# Fitting a nanobody to a bacterial toxin

How do you cover a surface that is greasy in some places and charged in others? Our target, a bacterial toxin, poses that problem. The site spans an N-terminal loop, strands and helices, with leucines and an isoleucine close to lysines, an arginine and an aspartate. A binder has to bury nonpolar surface without stranding polar groups away from water.

Here is the toxin sequence: MPKYILSTEAQNSLKGIQKFSKENFGKNRTKLYLEELRKQLKALAENPSLGVVREDLKVGFYSHFTGSHTIYYRIPPEYIDIIDVLHQSMDPSRHISN

And here is the starting nanobody: QVQLVESGGGLVQAGGSLRLSCAASGITSSPNVMAWYRQDPGKQRALVARIYFLGDIDYDDSVKGRFTISRDNAKNTVHLQMNSLKPEDTAVYYCNAIIGLSGRDYWGQGTQVTVSS

Predicted complex (target, then binder):
């Protein structure tokens, strides 16, 4: 079983983050940023309690801030579901479970 | 309908190389995980190598340094480069993918790899 599962929305958001960062900050900085984000996803899967409860969005939802982006997730028994990865300036209520 | 189509298996002499390929079709999102498993007669399928959407990789210890897994997310394709093959690498190899929410997995039909001494 994988340690975390990316939703379709999370996959699309991560592709968008890569594209935006590459266009605005270049290849090397983008590589380092995506590596850090990947490390945060793995750490979260190993210890899902690192995030904060976000029942304001939906029962069973959590978030974990990683600097420029916030990871939104659920905690099923054997892995975590990554619901989305949103830039800190975005309103999660408009992008998650609405 | 989701299909995993495998290719690249066959017969090779010890010390040789093979490249397995598997393409996922009929999907609405990229696989979260693509993997290769092997099955020996009378045993459960065992993980050989696994690669995540963001590029994290797990290898079984017996293949580290000899096998390399890679994926092309745009084509939803996974490859297993098998180098320095040994007779004990002989098995049926299965492509596996985890696609969509809830971690549902899909399997290919399997491809035979035979390594002669």

All the structures and binding effects we discuss are computed, and none is measured. Residues are numbered sequentially along each chain, without antibody numbering.

At the start, the nanobody's CDR1 loop meets toxin residues from P2 to Q11, CDR2 reaches the helices around L14 and R38, and CDR3 touches S7 and Y79. Every replacement is in the nanobody, and each mutant is compared with the parent sequence, meaning the best design so far.

## G100E and D105E

We begin with two new glutamates in CDR3. G100 only grazes toxin I5, and D105 has no lasting contact with the target.

The mutant ranks higher, and both replacements enter the parent sequence. Yet E100 still only grazes I5, and E105 finds no steady partner, so the contacts do not explain the gain.

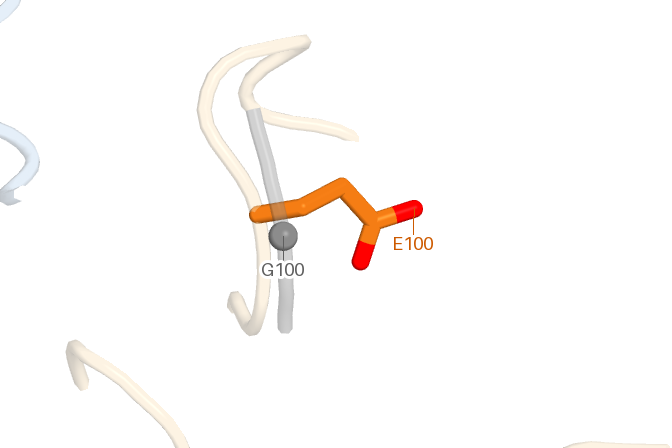
G100E, with the old side chain gray and the new one orange; toxin residues, blue in these close-ups, are too distant to be drawn here. Here and below, any dashes link polar atoms that lie close in one sampled model; the text follows the consensus of the predictions, so the two can differ.

## I98V and L101E

Also in CDR3, I98 rests on toxin P2, while L101 lies against toxin I5, S7 and D81. We trim the first to valine and turn the second into glutamate.

Predicted affinity falls sharply, and the parent sequence stays. V98 keeps P2, but E101 merely brushes toxin T8, even as nanobody Y52 and D56 pick up toxin Y4. In this sequence context, losing leucine's contacts seems to cost more than the new ones repay.

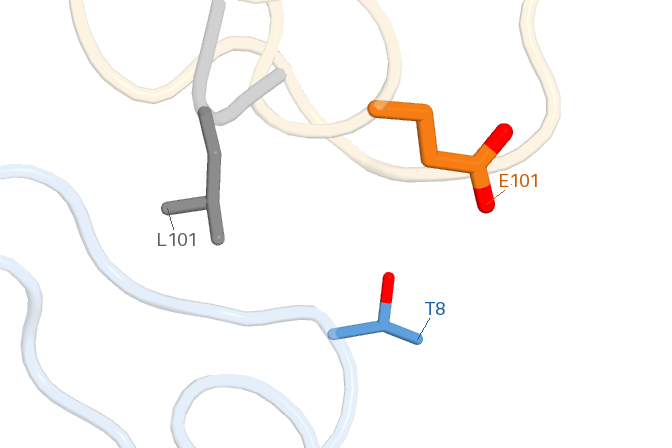
L101E near toxin T8, with the old binder laid onto the new pose.

## N32V and D56W

N32, in CDR1, sits against toxin I5 and L6 and hydrogen-bonds to the L6 backbone. D56, in CDR2, forms a salt bridge with toxin R38. They become valine and tryptophan.

This mutant ranks far lower and is dropped. It has no reliable modelled placement, so we can only reason from chemistry. Valine's side chain cannot hydrogen-bond, tryptophan cannot form a salt bridge, and either loss could matter.

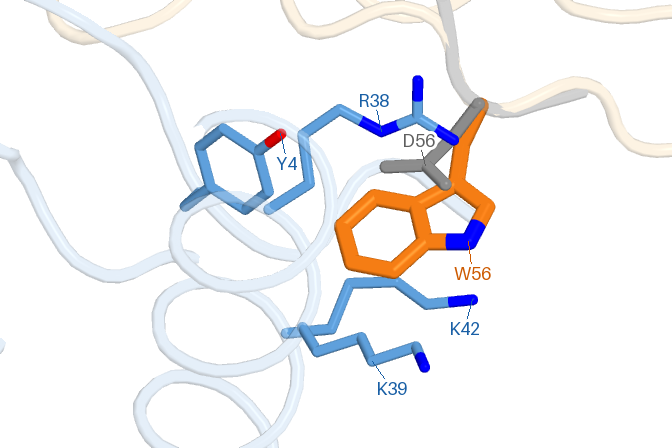
D56W laid onto the earlier design's pose, with toxin Y4, R38, K39 and K42.

## F53Y, L54I and G55I

Now three CDR2 neighbours change together. F53 touches toxin L6, Q11 and K15. L54 touches toxin L6, L14 and R38, with a backbone hydrogen bond to R38, while G55 has no steady partner.

The combination is expected to hurt badly, so we keep the parent sequence. No convincing complex emerges. Adjacent β-branched isoleucines may strain the loop, especially where one displaces a flexible glycine, but we cannot separate that from the added tyrosine hydroxyl.

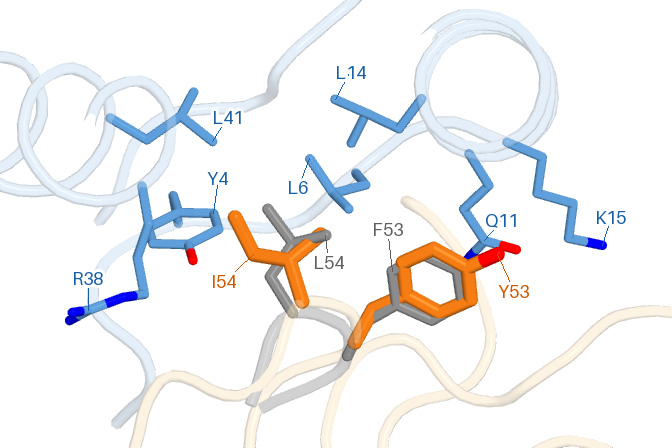
L54I and F53Y among toxin Y4, L6, Q11, L14, K15, R38 and L41.

## S29G and Y52F

What happens if we remove two hydroxyl groups? S29, in CDR1, leans on toxin T8, and Y52, in CDR2, lies against toxin P2.

Predicted affinity falls, and neither replacement is kept. F52 still meets P2, but G29 leaves T8 and only skims toxin Q11, and nanobody F53 loses toxin K15. Glycine may loosen CDR1, although the missing tyrosine hydroxyl could also contribute.

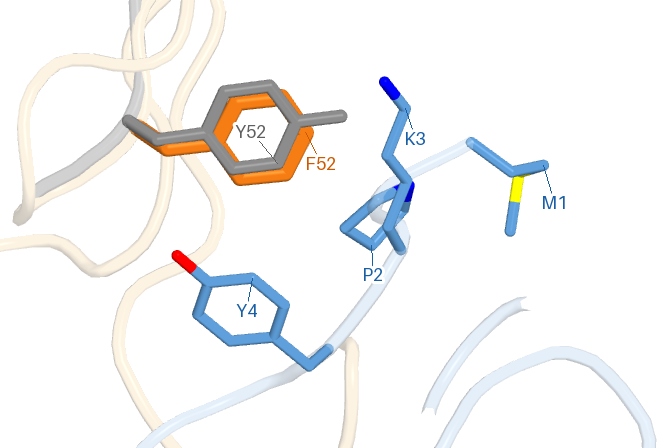
Y52F beside toxin M1, P2, K3 and Y4.

## S30N and L101G

S30, in CDR1, hydrogen-bonds through its backbone to toxin Q11 and becomes asparagine. L101, which covers toxin I5, S7 and D81, loses its side chain altogether.

The result ranks far below the parent sequence and is set aside. N30 keeps the backbone bond and adds a hydrogen bond to toxin K15, and nanobody Y52 gains toxin K3 and Y4. G101, however, makes only glancing contacts, and that lost packing is the likelier cause.

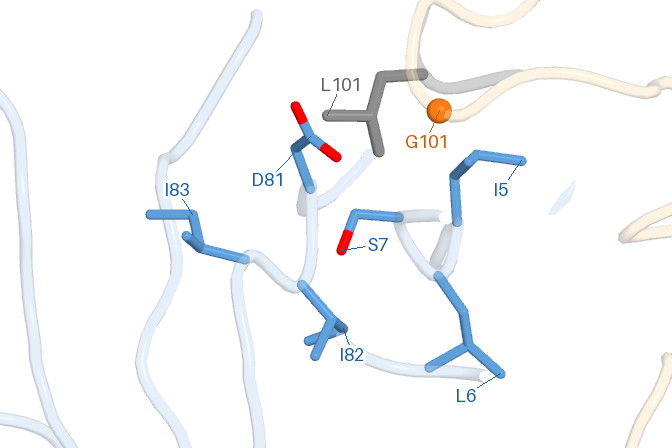
L101G with toxin I5, L6, S7, D81, I82 and I83.

## N32D and L101S

Here N32, bonded to the backbone of toxin L6, becomes aspartate. L101, against toxin I5, S7 and D81, shrinks to serine.

We see a large fall in predicted affinity and discard the mutant, whose position on the toxin is uncertain. Aspartate has nearly asparagine's shape but lacks its hydrogen-bond donor, which the toxin backbone may need. Serine may also be too short to fill leucine's place.

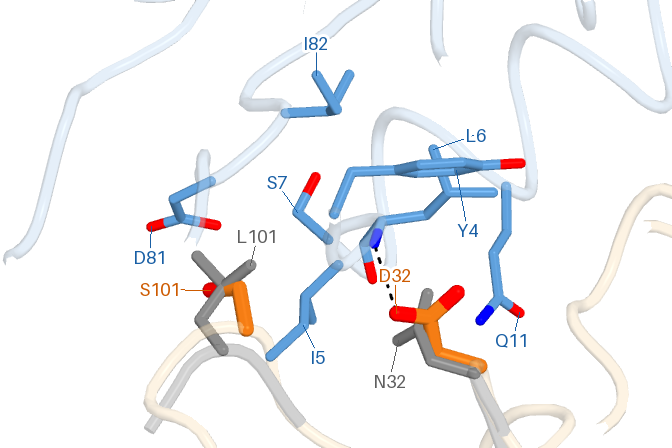
L101S and N32D with toxin Y4, I5, L6, S7, Q11, D81 and I82.

## R50S and L54V

Two CDR2 side chains get smaller. R50 only brushes toxin M1, whereas L54 nestles against toxin L6, L14 and R38.

The mutant ranks lower, leaving the parent sequence in place. S50 has no steady contact. V54 holds on to R38, backbone bond included, but trades L6 and L14 for toxin Y4. Nanobody Y52 and D56 also gain Y4, while S29 loses toxin T8. Valine plausibly lacks the reach to meet L14 on the helix.

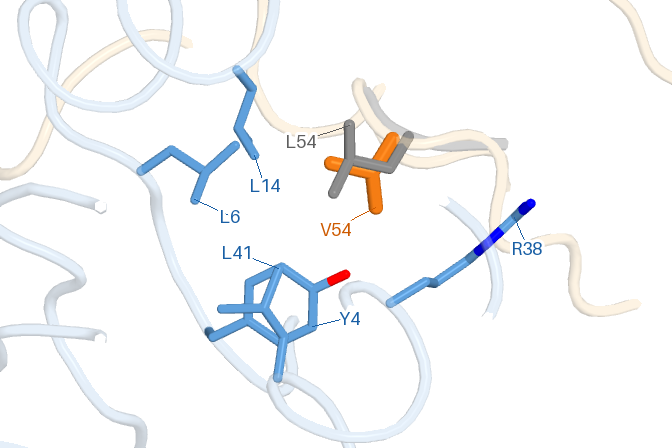
L54V with toxin Y4, L6, L14, R38 and L41.

## S30Y and Y52I

Next we add one aromatic ring and remove another. S30 has its backbone bond to toxin Q11, and Y52 rests on toxin P2.

This pair is expected to hurt a great deal and goes no further. Y30 keeps the bond and leans on toxin K15, while I52 meets toxin Y4 instead of P2. Aromatic rings sit well against proline, so losing that pairing may outweigh anything Y30 adds.

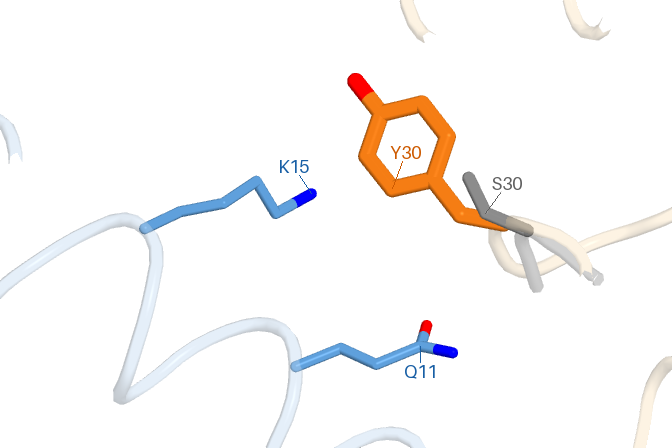
S30Y beside toxin Q11 and K15.

## N32F and Y52D

N32, which touches toxin I5 and bonds to the L6 backbone, becomes phenylalanine. Y52, the partner of toxin P2, becomes aspartate.

Predicted affinity falls steeply, and the parent sequence stands. With no trustworthy complex to inspect, we can only suspect that a bulky ring disrupts the hydrogen bond to the strand, or that a small carboxylate covers proline poorly.

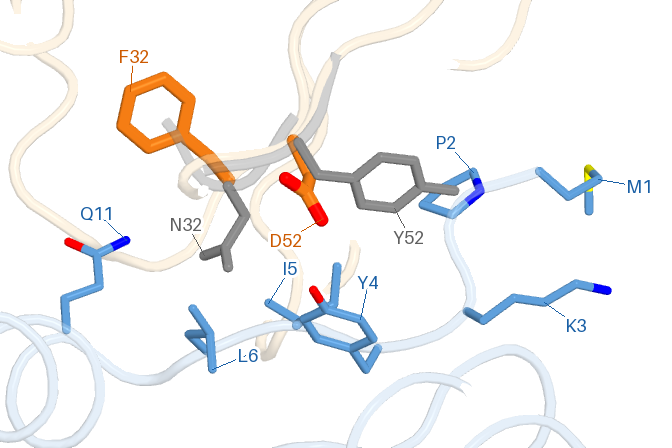
N32F and Y52D laid onto the earlier design's pose, with toxin M1 through L6 and Q11.

## D56Y and L101Y

Tyrosine now replaces both D56, which pairs with toxin R38, and L101, which lies on toxin I5, S7 and D81.

The mutant ranks much lower and is not kept. Its binding geometry is unresolved. The salt bridge is no longer possible, and a rigid ring at 101 may crowd the toxin's strands, but we cannot apportion the blame.

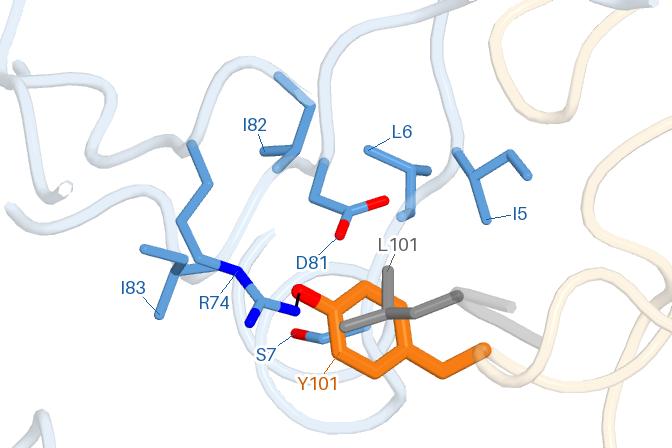
L101Y with toxin I5, L6, S7, R74, D81, I82 and I83.

## S30A and L54M

S30, with its backbone bond to toxin Q11, becomes alanine. L54, against toxin L6, L14 and R38, becomes methionine.

Predicted affinity rises, and both replacements join the parent sequence. A30 preserves the Q11 bond, which needs no hydroxyl. M54 gives up L6 and the backbone bond to R38, but still touches L14 and R38 and now reaches toxin L41. Nanobody D56 also settles against toxin K42. A long, flexible, unbranched side chain probably suits this helical patch, though alanine may share the credit.

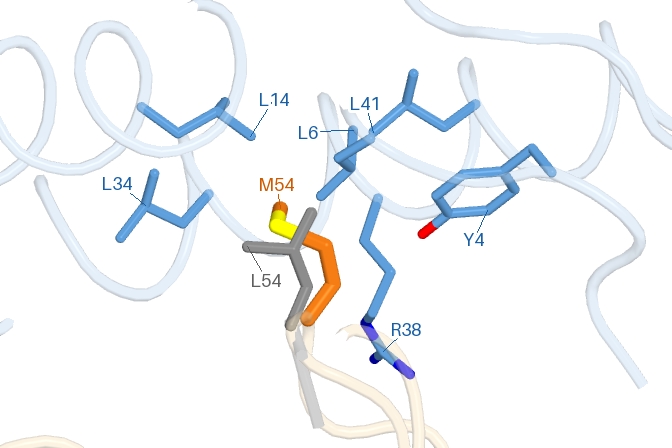
L54M among toxin Y4, L6, L14, L34, R38 and L41.

## F53W and G55A

From this new parent sequence, we enlarge the residues on either side of M54. F53 contacts toxin L6, Q11 and K15, and G55 just grazes toxin R38.

The mutant ranks lower and is left behind. W53 keeps those contacts and adds toxin L14. However, nanobody D56 loses its salt bridge to toxin K42 and bonds to toxin Y4, and S29 leaves toxin T8. The extra bulk may nudge the loop into a less favourable fit.

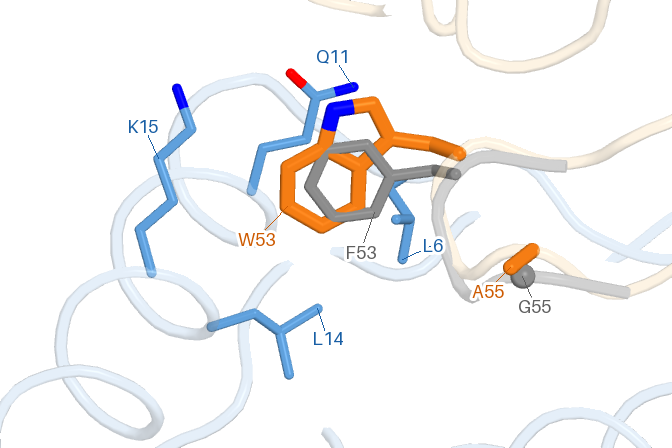
F53W and G55A with toxin L6, Q11, L14 and K15.

## D56Y and I98L

In the parent sequence, D56 forms salt bridges with toxin R38 and K42, while I98 only skims toxin I5. They become tyrosine and leucine.

Together they are expected to hurt severely, and we keep neither. The nanobody cannot be placed with confidence. Since I98 contributes little contact, the likelier problem is swapping a small acid for a large neutral ring beside those positive charges.

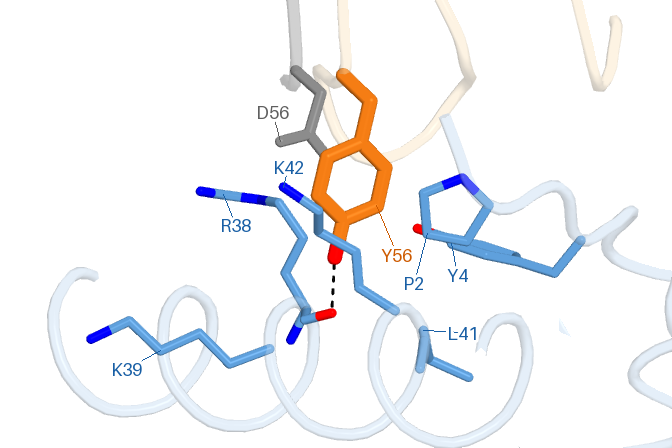
D56Y with toxin P2, Y4, R38, K39, L41 and K42.

## M54L and L101G

M54, on toxin L14, R38 and L41, returns to leucine. L101, on toxin I5, S7 and D81, becomes glycine.

Predicted affinity falls a long way, so the parent sequence holds. L54 keeps L14 and R38 but misses L41, G101 only brushes toxin I5 and L6, and nanobody D56 no longer lies against toxin K42. Thinner packing in both loops probably accounts for the drop.

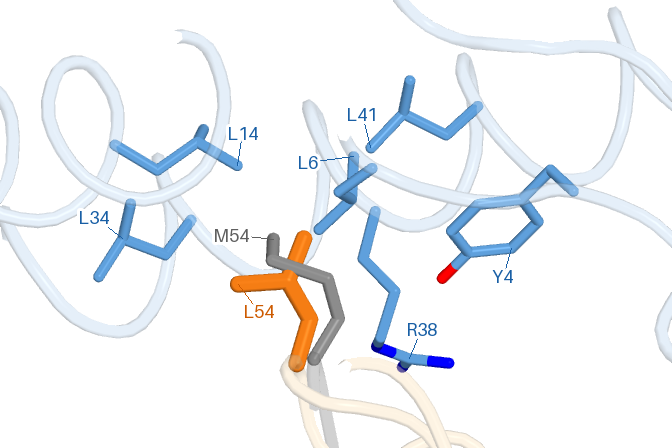
M54L among toxin Y4, L6, L14, L34, R38 and L41.

## A30L, M54H and G103D

This mutant changes every CDR. A30 bonds through its backbone to toxin Q11, M54 covers toxin L14, R38 and L41, and G103 lightly touches toxin I5.

It ranks far lower and is rejected. The nanobody shifts on the target: L30 loses Q11, H54 leaves the helices for toxin Y4, and D103 forms a salt bridge with toxin R74. Nanobody R50, Y52 and I98 now meet toxin Y79. These new contacts apparently cannot make up for leaving the helical patch.

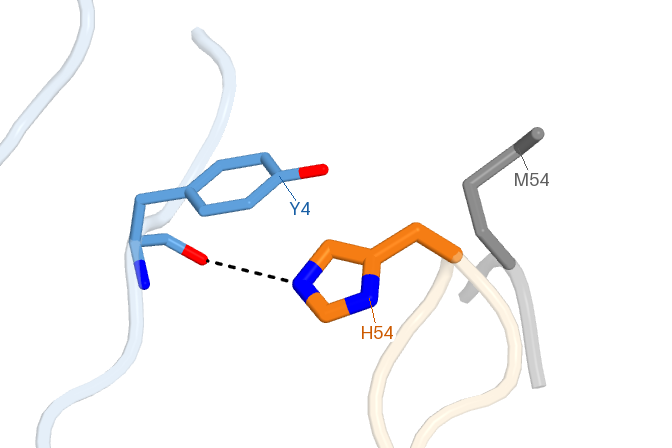
M54H beside toxin Y4, with the old binder laid onto the new pose.

## D56E and L101G

D56, bridging toxin R38 and K42, keeps its charge but grows by a methylene. L101, against toxin I5, S7 and D81, becomes glycine.

The fall in predicted affinity is large, and the parent sequence is unchanged. E56 pairs with K42 alone, G101 only grazes toxin I5 and Y79, and nanobody S29 loses toxin T8. Every mutant with G101 ranks far lower, so this tells us little about glutamate at 56.

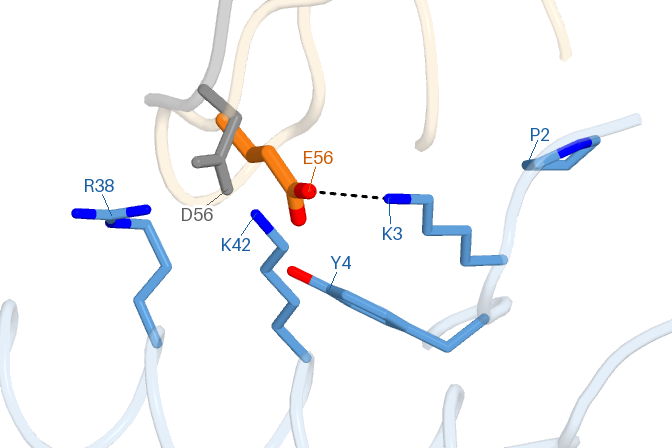
D56E with toxin P2, K3, Y4, R38 and K42.

## V33S, I98V and L101E

V33, in CDR1, has no steady contact at this point and becomes serine. I98, which skims toxin I5, becomes valine, and L101, on toxin I5, S7 and D81, becomes glutamate.

The mutant ranks higher, and all three replacements are carried forward. S33 meets toxin P2, V98 meets P2 and I5, and E101 retains S7. Nanobody Y37 and Y52 gain hydrogen bonds to the backbones of toxin M1 and K3, respectively, and R50 closes on P2. Nanobody S29 loses toxin T8, and D56 loses its salt bridge to toxin R38.

Recall that I98V with L101E ranks far lower in the earlier background. This mutant also carries V33S, S30A and L54M, so no single replacement explains the reversal. Perhaps smaller side chains at 33 and 98 let the toxin's N-terminus settle closer.

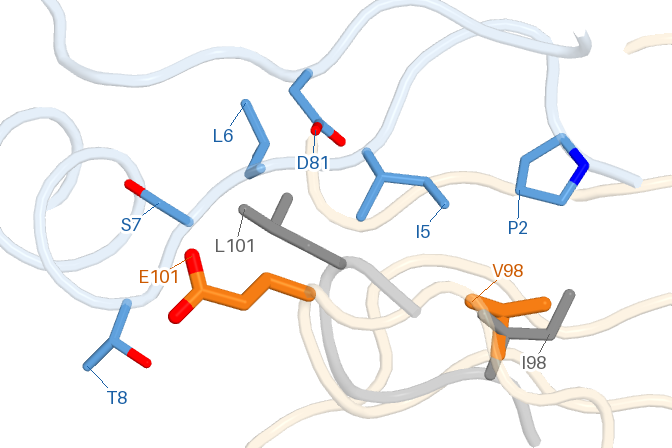
L101E and I98V with toxin P2, I5, L6, S7, T8 and D81.

## G100E, D105E, S30A, L54M, V33S, I98V and L101E together

These replacements give the best design overall, which ranks far higher than the start and has a confidently predicted interface.

Its sequence is: QVQLVESGGGLVQAGGSLRLSCAASGITSAPNSMAWYRQDPGKQRALVARIYFMGDIDYDDSVKGRFTISRDNAKNTVHLQMNSLKPEDTAVYYCNAVIEESGREYWGQGTQVTVSS

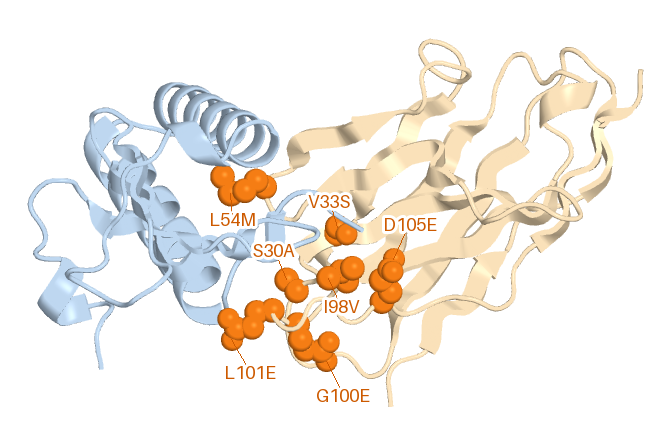
The final complex, with the toxin pale blue, the nanobody pale orange and the side chains that differ from the start as orange spheres.

So what does this toxin want from a binder? Because the replacements come in groups, each preference is an inference. Along the toxin's strand, the predictions favor asparagine at nanobody position 32, bonded to the L6 backbone. Toward the helices, they favor phenylalanine at 53, against toxin L6, Q11 and K15, and a flexible, nonpolar methionine at 54, against toxin L14 and R38. Small acids suit the basic edge, where nanobody D56 lies against toxin R38 and bonds to Y4, and nanobody D58 pairs with toxin K42.

Around toxin P2, the predictions favor tyrosine at 52 and compact side chains at 33 and 98. Nanobody Y37, R50 and Y52 hydrogen-bond to the nearby toxin backbone, and E105 rests on toxin M1. Position 101 seems to need enough side chain to reach toxin S7, with leucine or glutamate serving depending on the surrounding sequence.

The predictions disfavor mutants with glycine, serine or tyrosine at 101, aromatic rings at 56, β-branched residues or histidine at 54, or any of the tested replacements of N32 and Y52. They also suggest retesting a rejected replacement once other positions have changed.